# A nanobody on a plant leucine-rich repeat domain

The binder covers a patch of short strands and adjoining loops on its target, a putative leucine-rich repeat domain (an L domain-like protein) from Pentapetalae. Every structure and outcome described here comes from computation rather than measurement.

Target sequence: MFICFRQREFVYLEALKDSWQNIPPNWVGSDPCGDKWDGISCNDLRVTSITLLNINLTGELSGDIGQLSELQVLDLSYNKGLKGSLTQEIGKLKKLLHL

Starting nanobody (VHH): DVQLVESGGGLVQAGGSLRVSCAASGRTFSLNAMGWFRQAPGKEREFVAAINVVIETTYYADSVKGRFTISRDSAKNTVYLQMNSLKPEDTAVYYCAASRWWNPRTASLQDDYNYWGQGTQVTVSS

Folding the sequences together gives this model.
Amino acid sequence: MFICFRQREFVYLEALKDSWQNIPPNWVGSDPCGDKWDGISCNDLRVTSITLLNINLTGELSGDIGQLSELQVLDLSYNKGLKGSLTQEIGKLKKLLHL
Amino acid sequence: DVQLVESGGGLVQAGGSLRVSCAASGRTFSLNAMGWFRQAPGKEREFVAAINVVIETTYYADSVKGRFTISRDSAKNTVYLQMNSLKPEDTAVYYCAASRWWNPRTASLQDDYNYWGQGTQVTVSS
């Protein structure tokens, strides 16, 4: 059960990574919480925040962001090369408190 | 790339109060957590309190719950530790720490933190 949630969130985070250039070099491994990924905050083994400010992140925001059901904060500010529509996929996140 | 500077330490009588501060500078946008550890002479550095600076949730060591409060001023990139009802066993060098991630299961562990301050001495006289 816990392994299934962690593997699902990893799959969705992998999709985001595949859409981006200049991701943090320590985003390696299959456990964003246990492998201490820069910018990742967790609670109970679930990702609750992604903050990747001003790291020259480029590419697009994948629709898979809406599958991170415990996500409360997504802050990708100051990344000039980042593209994509946020409105439809953000509307799927019931717990998002900050963007 | 991140620097932490503590201030506010000093000598205080048992039962008294003291507030220590930690100012962060540099790439502070990368921080997800800030916290306090302390080290008394001859002892290992121990966890005191931490705050997730993104959603502002807090975590305390059992020995300080109800007496110490960690808080944040986001406009100043500063974290405070308000210490009330101080006891001689609270005497230690207090270190500010910060990390680029947050995991409450490991927030009490020194190895979770990327950046450390120089420390500020707090002395509680009996």

Numbering is sequential along each chain and follows no antibody scheme. Initially, the binder's CDR3 runs along target residues I40 to C42 and reaches the loop bearing K36 and D38, while CDR1 and CDR2 lie near target T51, L53 and V73. All mutations are in the binder, and each variant is compared with its parent, the best design so far.

## The CDR loops on the target's strands

The variant F29L+N32R+D111P is predicted to fall far short of the parent. In the parent, F29 rests on target L53, N32 hydrogen-bonds to target S41 and T51, and D111 grazes target K36. The variant has no reliable pose, so its contacts are unknown, but arginine may be too long to replace asparagine.

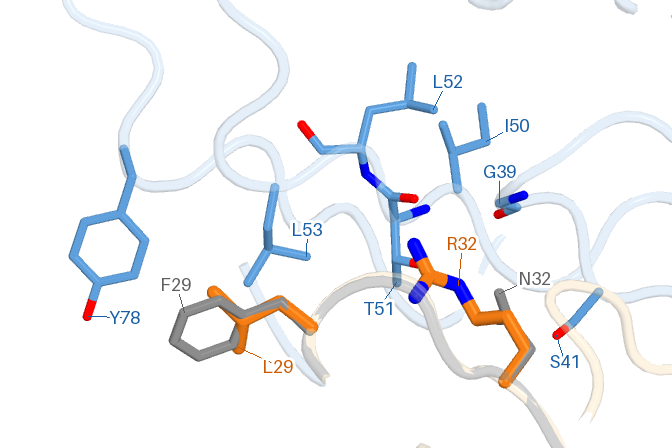
N32R and F29L laid onto the parent's pose near target S41, T51 and L53, with old side chains gray, new ones orange and target residues blue. These views use one predicted model apiece and draw its polar contacts as dashes; the text counts only contacts that most of the models share.

According to the prediction, F29G+V54P+W102L makes the binder much worse at holding the target. The parent's V54 lies against target T51 and V73, and its W102 covers target S41 while pairing backbones with I40 and C42. The variant cannot be placed confidently, perhaps because it gives up aromatic surface at both 29 and 102.

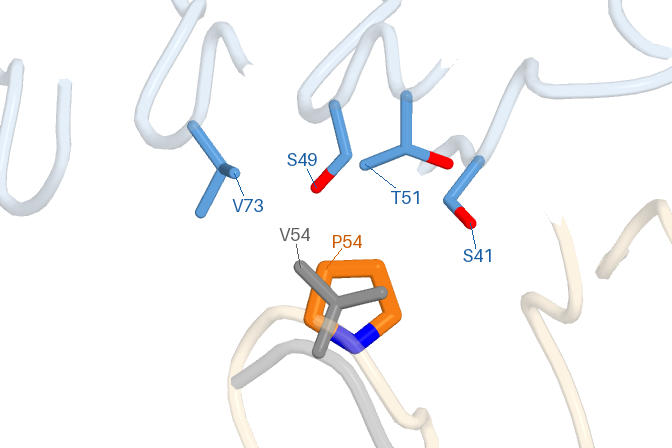
V54P beside target S49, T51 and V73.

If the binder takes on N32R+R100Q+W102P, its engagement will likely be severely impaired. The parent's R100 forms a salt bridge with target D38 and a backbone hydrogen bond with G39. No dependable pose emerges, and proline, which lacks an amide hydrogen, plausibly disrupts the backbone pairing at 102.

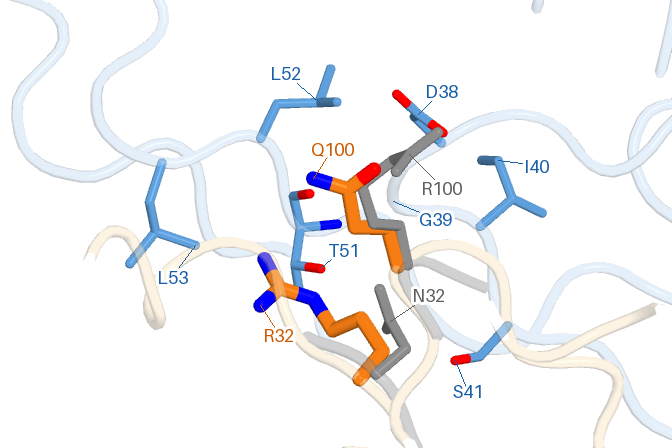
N32R and R100Q laid onto the parent's pose near target D38, G39, S41 and T51.

## The target loop around K36 and D38

When F29W+R100K+N103V is introduced, predicted binding declines steeply, and the pose becomes uncertain. Lysine keeps the positive charge facing target D38, which is not enough here. Valine cannot offer the side-chain hydrogen bond that the parent's N103 makes to the backbone of target C33, and tryptophan may fit poorly on target L53.

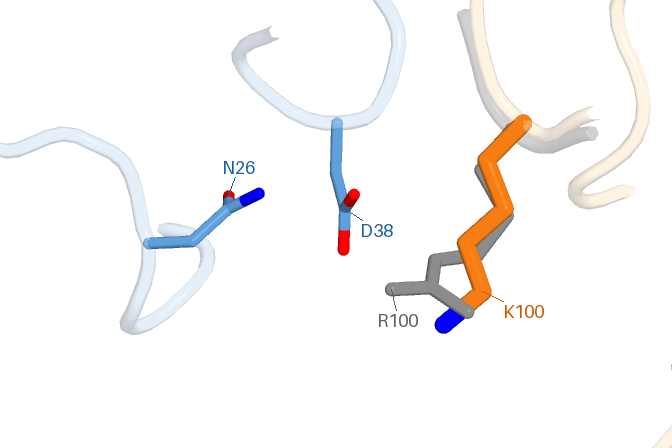
R100K beside target N26 and D38.

With N52D+R100E+R105I, the binder appears in the model to bind far less tightly. The parent's N52 only brushes target S41, and its R105 leans on target L45. The variant has no settled placement, possibly because glutamate at 100 would be repelled by target D38.

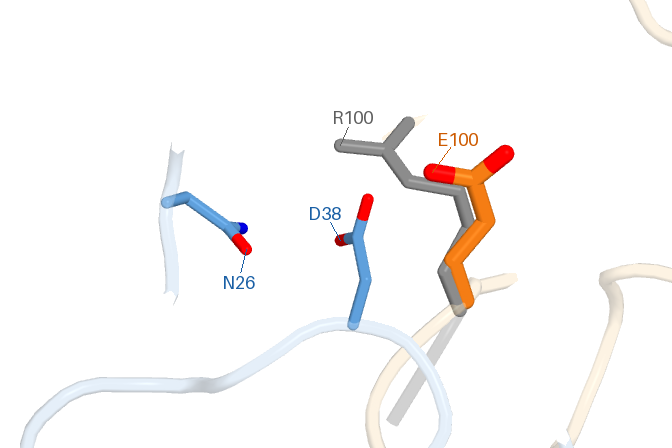
R100E laid onto the parent's pose near target N26 and D38.

The variant R100D+N103S+P104R is predicted to underperform the parent badly, with no trustworthy pose. An acid again faces target D38, serine may be too short to reach the target's C33 backbone, and a long cation replaces the proline resting on target N43. Any of these could contribute.

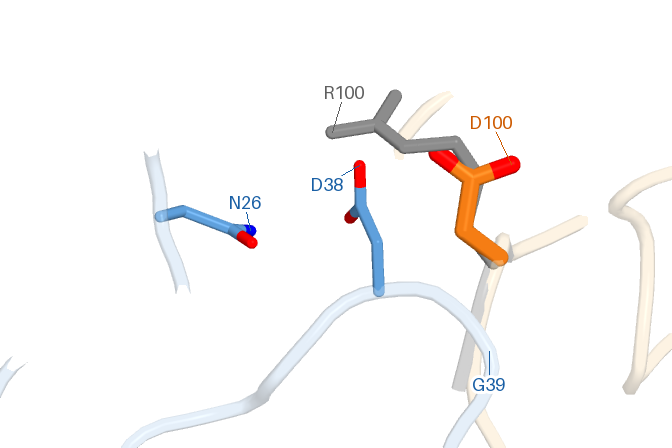
R100D laid onto the parent's pose near target N26, D38 and G39.

By the prediction, N32Q+S99A+W102F greatly weakens the binder's hold. The parent's S99 has no stable contact, and phenylalanine keeps a ring at 102. Glutamine may overreach the site where N32 meets target S41 and T51, though without a clear pose this remains conjecture.

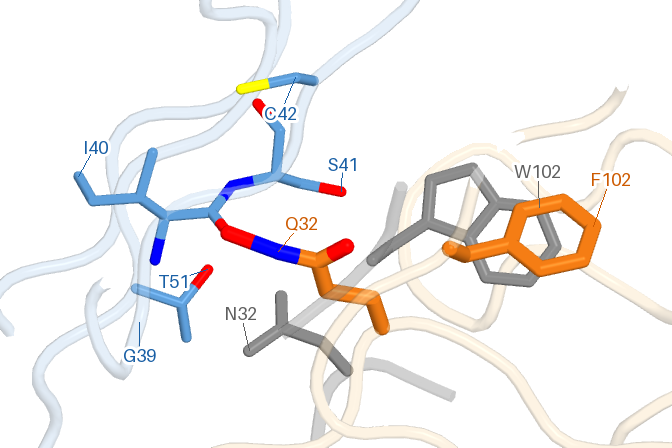
N32Q and W102F beside target G39, S41, C42 and T51.

Should the binder acquire R27N+V54A+R100F, its engagement will likely suffer heavily. The parent's R27 merely skims target N54 and I55. No convincing pose is found, but alanine offers less surface to target T51 and V73, and a nonpolar ring seems a poor neighbour for target D38.

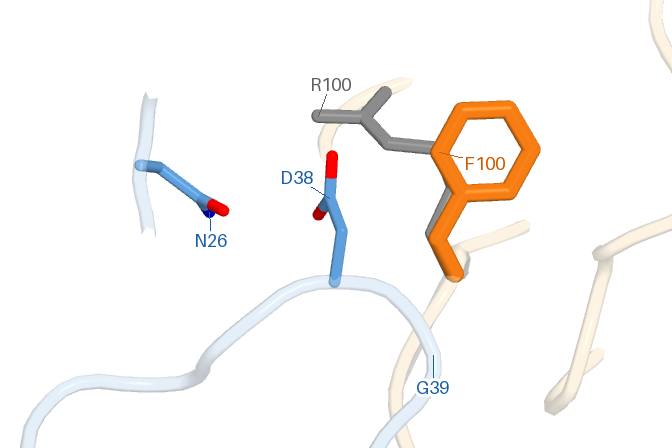
R100F beside target N26, D38 and G39.

On introducing R100N+P104Y+D112L, computed binding drops sharply and the placement is unresolved. The mutations remove the charges that form the parent's salt bridges, from R100 to target D38 and from D112 to target K36. They also put a bulky ring near target N43, so the cause cannot be isolated.

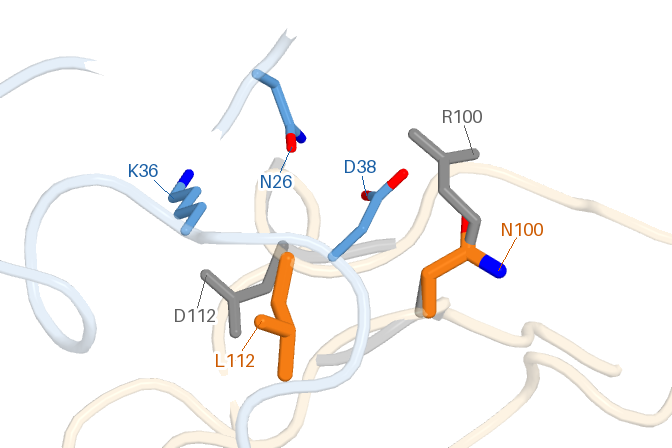
R100N and D112L laid onto the parent's pose near target K36 and D38.

With N52S+W101K+W102L, the binder is expected to bind much less tightly. The parent's adjacent tryptophans cover target K36 and S41. The variant, which cannot be positioned reliably, loses these rings and may suffer from setting a lysine against target K36.

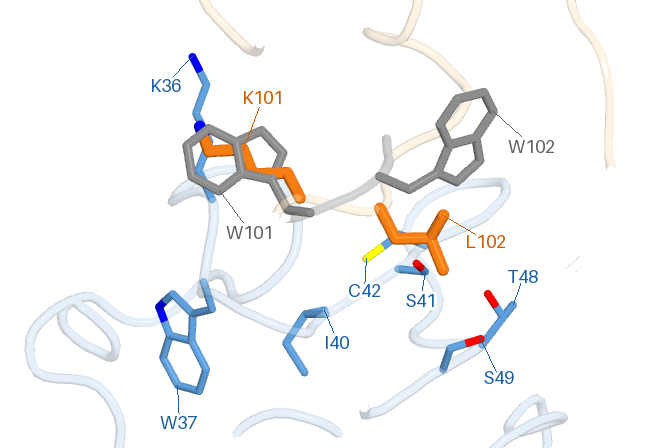
W101K and W102L laid onto the parent's pose near target K36, W37 and S41.

The variant F29L+N52T+R100L is predicted to perform far below the parent, and its pose is indeterminate. Leucine offers target L53 no flat ring at 29 and target D38 no polar partner at 100. Either loss seems likelier to matter than changing the marginal contact at 52.

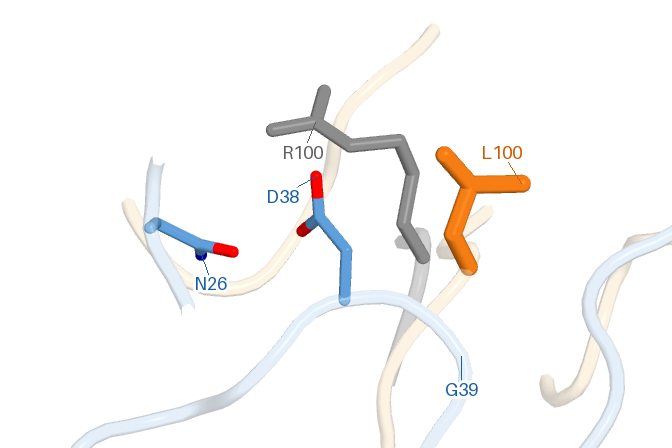
R100L beside target N26, D38 and G39.

## The strand edge from target G39 to D44

According to the prediction, F29Y+N52D+W102F makes the binder better at holding the target. Y29 keeps the contact with target L53 and now also touches and hydrogen-bonds to target N54. F102 retains the backbone pairing with target I40 and C42 and the packing on S41, while D52 still only grazes S41. The added hydroxyl at 29 is a plausible source of the gain, though it is not tested alone. This variant becomes the parent.

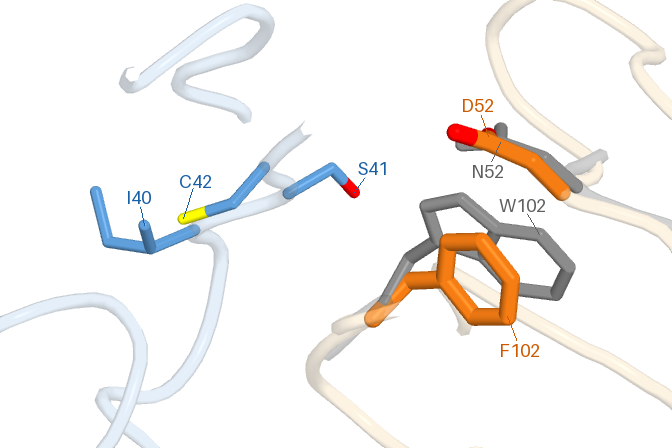
W102F and N52D beside target I40, S41 and C42.

If the binder takes on I55L+P104T+D112E, its engagement will likely be enhanced. Whereas proline only rested on target N43, T104 adds a backbone hydrogen bond with target C42 and hydrogen bonds to N43 and the D44 backbone. Threonine supplies an amide hydrogen and a hydroxyl that proline lacks, which probably extends the pairing along the strand.

The binder's N103 and R105 also gain contact with target D44, while R105 leaves L45 and N32 loses a hydrogen bond to the target's G39 backbone. L55 sits on target Q72 as isoleucine did, and E112 gives up the salt bridge to target K36. These mutations are carried forward into the new parent.

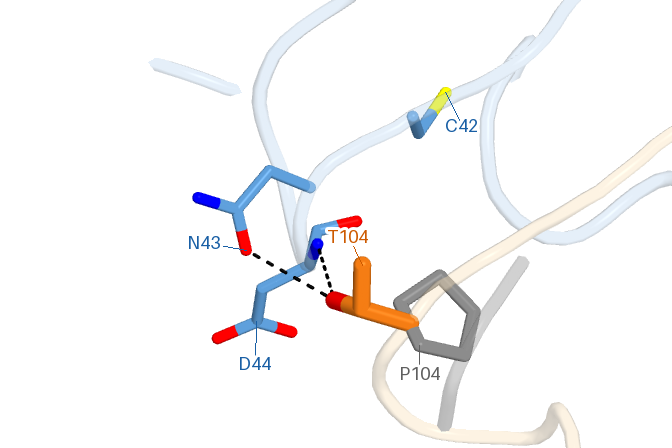
P104T beside target C42, N43 and D44.

When V54I+R100S+D111E is introduced, predicted binding holds roughly steady, and the parent is kept. In this parent, R100 lies against target D38 without a steady salt bridge. S100 hydrogen-bonds to D38 and keeps the backbone bond to G39, so a positive charge appears dispensable here. I54 retains target T51 and V73 but loses S49, and the backbone at 111 still bonds to target K36.

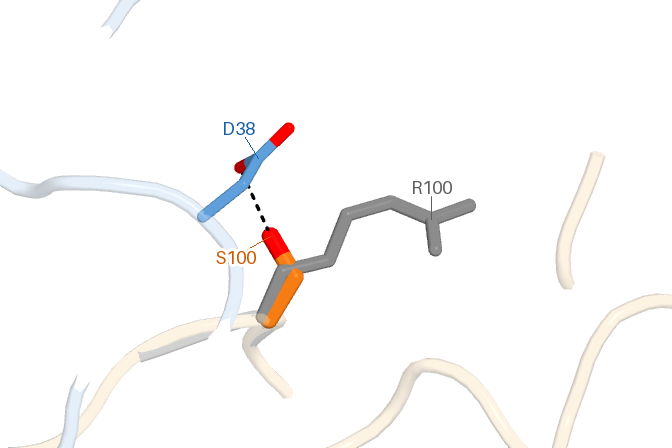
R100S beside target D38.

With R100N+W101D+T104Q, the binder appears in the model to bind far more weakly and has no credible pose. Aspartate removes the ring that lies on target K36 and W37 in the parent. Glutamine may also be too long to reproduce threonine's bonding around target N43.

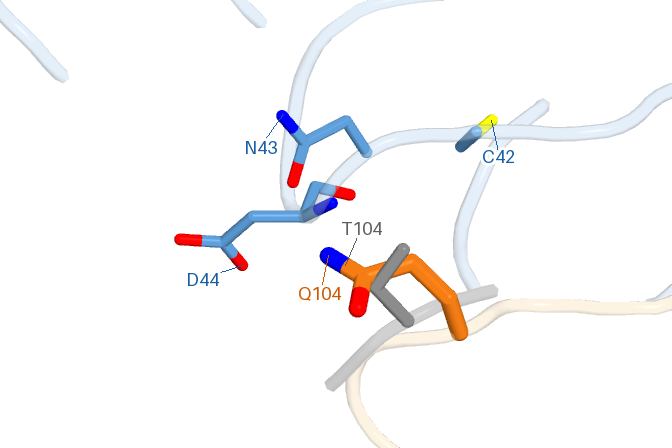
T104Q laid onto the parent's pose near target C42, N43 and D44.

## The centre and flanks of the patch

The variant Y29F+L55T+W101R is predicted to underperform the parent by a wide margin. F29 loses target N54, and T55 only skims target S49, Q72 and V73. R101 still lies on target K36 and W37, gaining a salt bridge to D38 and a hydrogen bond to the K36 backbone, but it brings like charges together at K36. The binder's N103 also loses target D44 and its V54 loses S49. The new polar bonds, and minor gains at binder 105 and 112, apparently do not compensate.

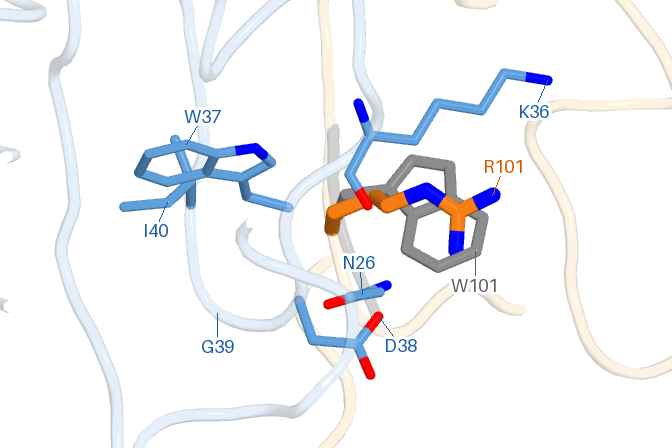
W101R beside target K36, W37 and D38.

The prediction for N32S+T104E+E112L is a much poorer hold on the target, with no well-defined pose. Serine may underfill the space that N32 occupies among target G39, S41 and T51, and glutamate at 104 would approach the acidic target D44. The parent's E112 has only a glancing contact with target K36 to lose.

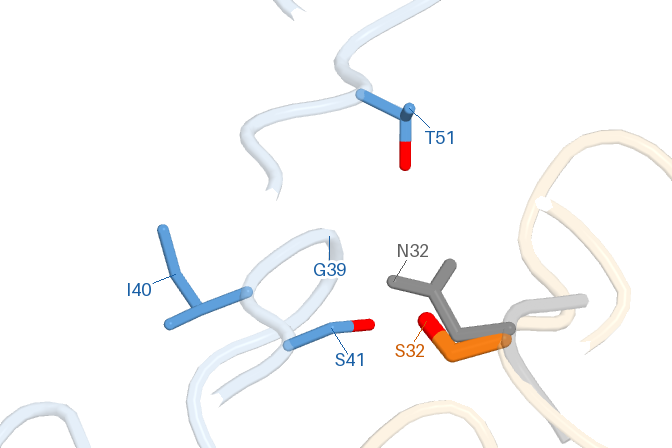
N32S laid onto the parent's pose near target G39, S41 and T51.

If the binder adopts N32I+V54P+S108G, its engagement will likely be about preserved, so the parent stands. I32 trades hydrogen bonds for packing on target T51 and stays against G39, while the binder's D52 now bonds to target S41. P54 loses target T51 but keeps S49 and V73, which the binder's L55 also reaches. Position 108 makes no lasting contact. Fit may therefore matter more than polarity at 32.

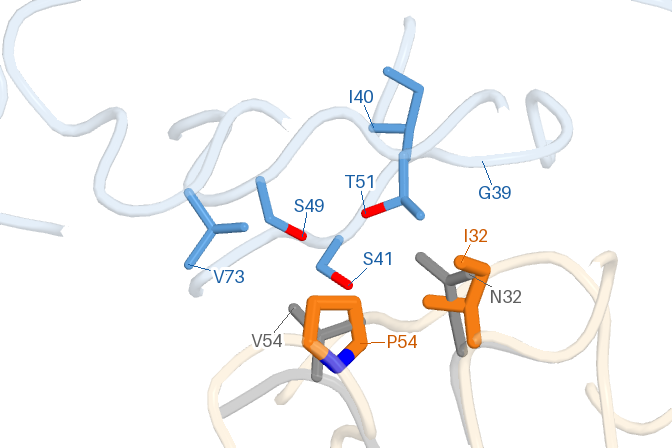
N32I and V54P beside target G39, S41, T51 and V73.

When Y29F+A33Q+T104P is introduced, computed binding falls markedly. F29 again loses target N54, and position 33 has no stable contact in either form. P104 keeps only the packing on target N43, giving up threonine's hydrogen bonds. The binder's N103 loses target D44, its V54 loses S49, and its R105 returns to L45. The result supports the value of Y29 and T104 without separating their contributions.

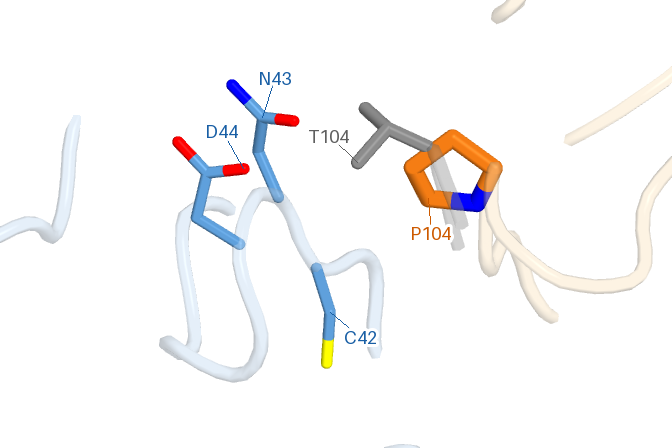
T104P beside target C42, N43 and D44.

## What the target wants from a binder

The best design carries F29Y+N52D+I55L+W102F+P104T+D112E. It is predicted to be far better than the starting nanobody, and its interface is modelled with confidence.

Final sequence: DVQLVESGGGLVQAGGSLRVSCAASGRTYSLNAMGWFRQAPGKEREFVAAIDVVLETTYYADSVKGRFTISRDSAKNTVYLQMNSLKPEDTAVYYCAASRWFNTRTASLQDEYNYWGQGTQVTVSS

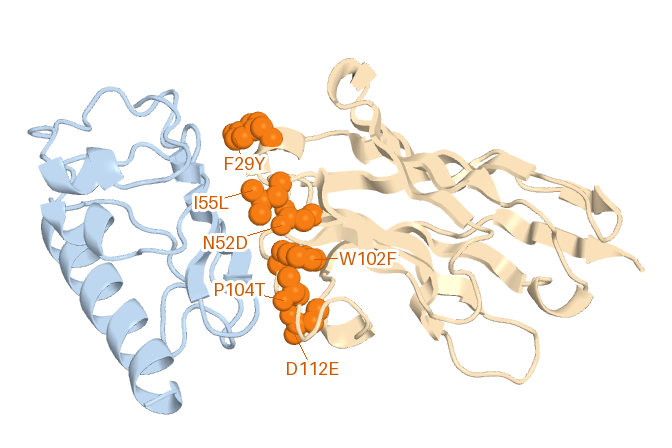
The whole final complex, with the target pale blue, the binder pale orange and side chains that differ from the start shown as orange spheres.

The predictions favor a CDR3 whose backbone pairs with the target from G39 to C42. They favor tryptophan at binder position 101 over target K36 and W37, an aromatic ring at 102 over S41, asparagine at 103 for the C33 and D44 backbones, and threonine at 104 along C42 to D44. The binder's R105 completes this edge with a salt bridge to target D44. Position 100 suits arginine or serine, each able to interact with target D38.

Outside CDR3, they favor tyrosine at 29 against target L53 and N54, a medium-sized asparagine or isoleucine at 32, and aliphatic side chains at 54 and 55 against target V73 and Q72.

The changes to avoid appear to be acidic or hydrophobic residues at 100, charged residues at 101, loss of the ring at 29 or 102, long side chains at 32, and proline or long side chains at 104. Because every variant combines mutations, these preferences remain inferences from the predictions.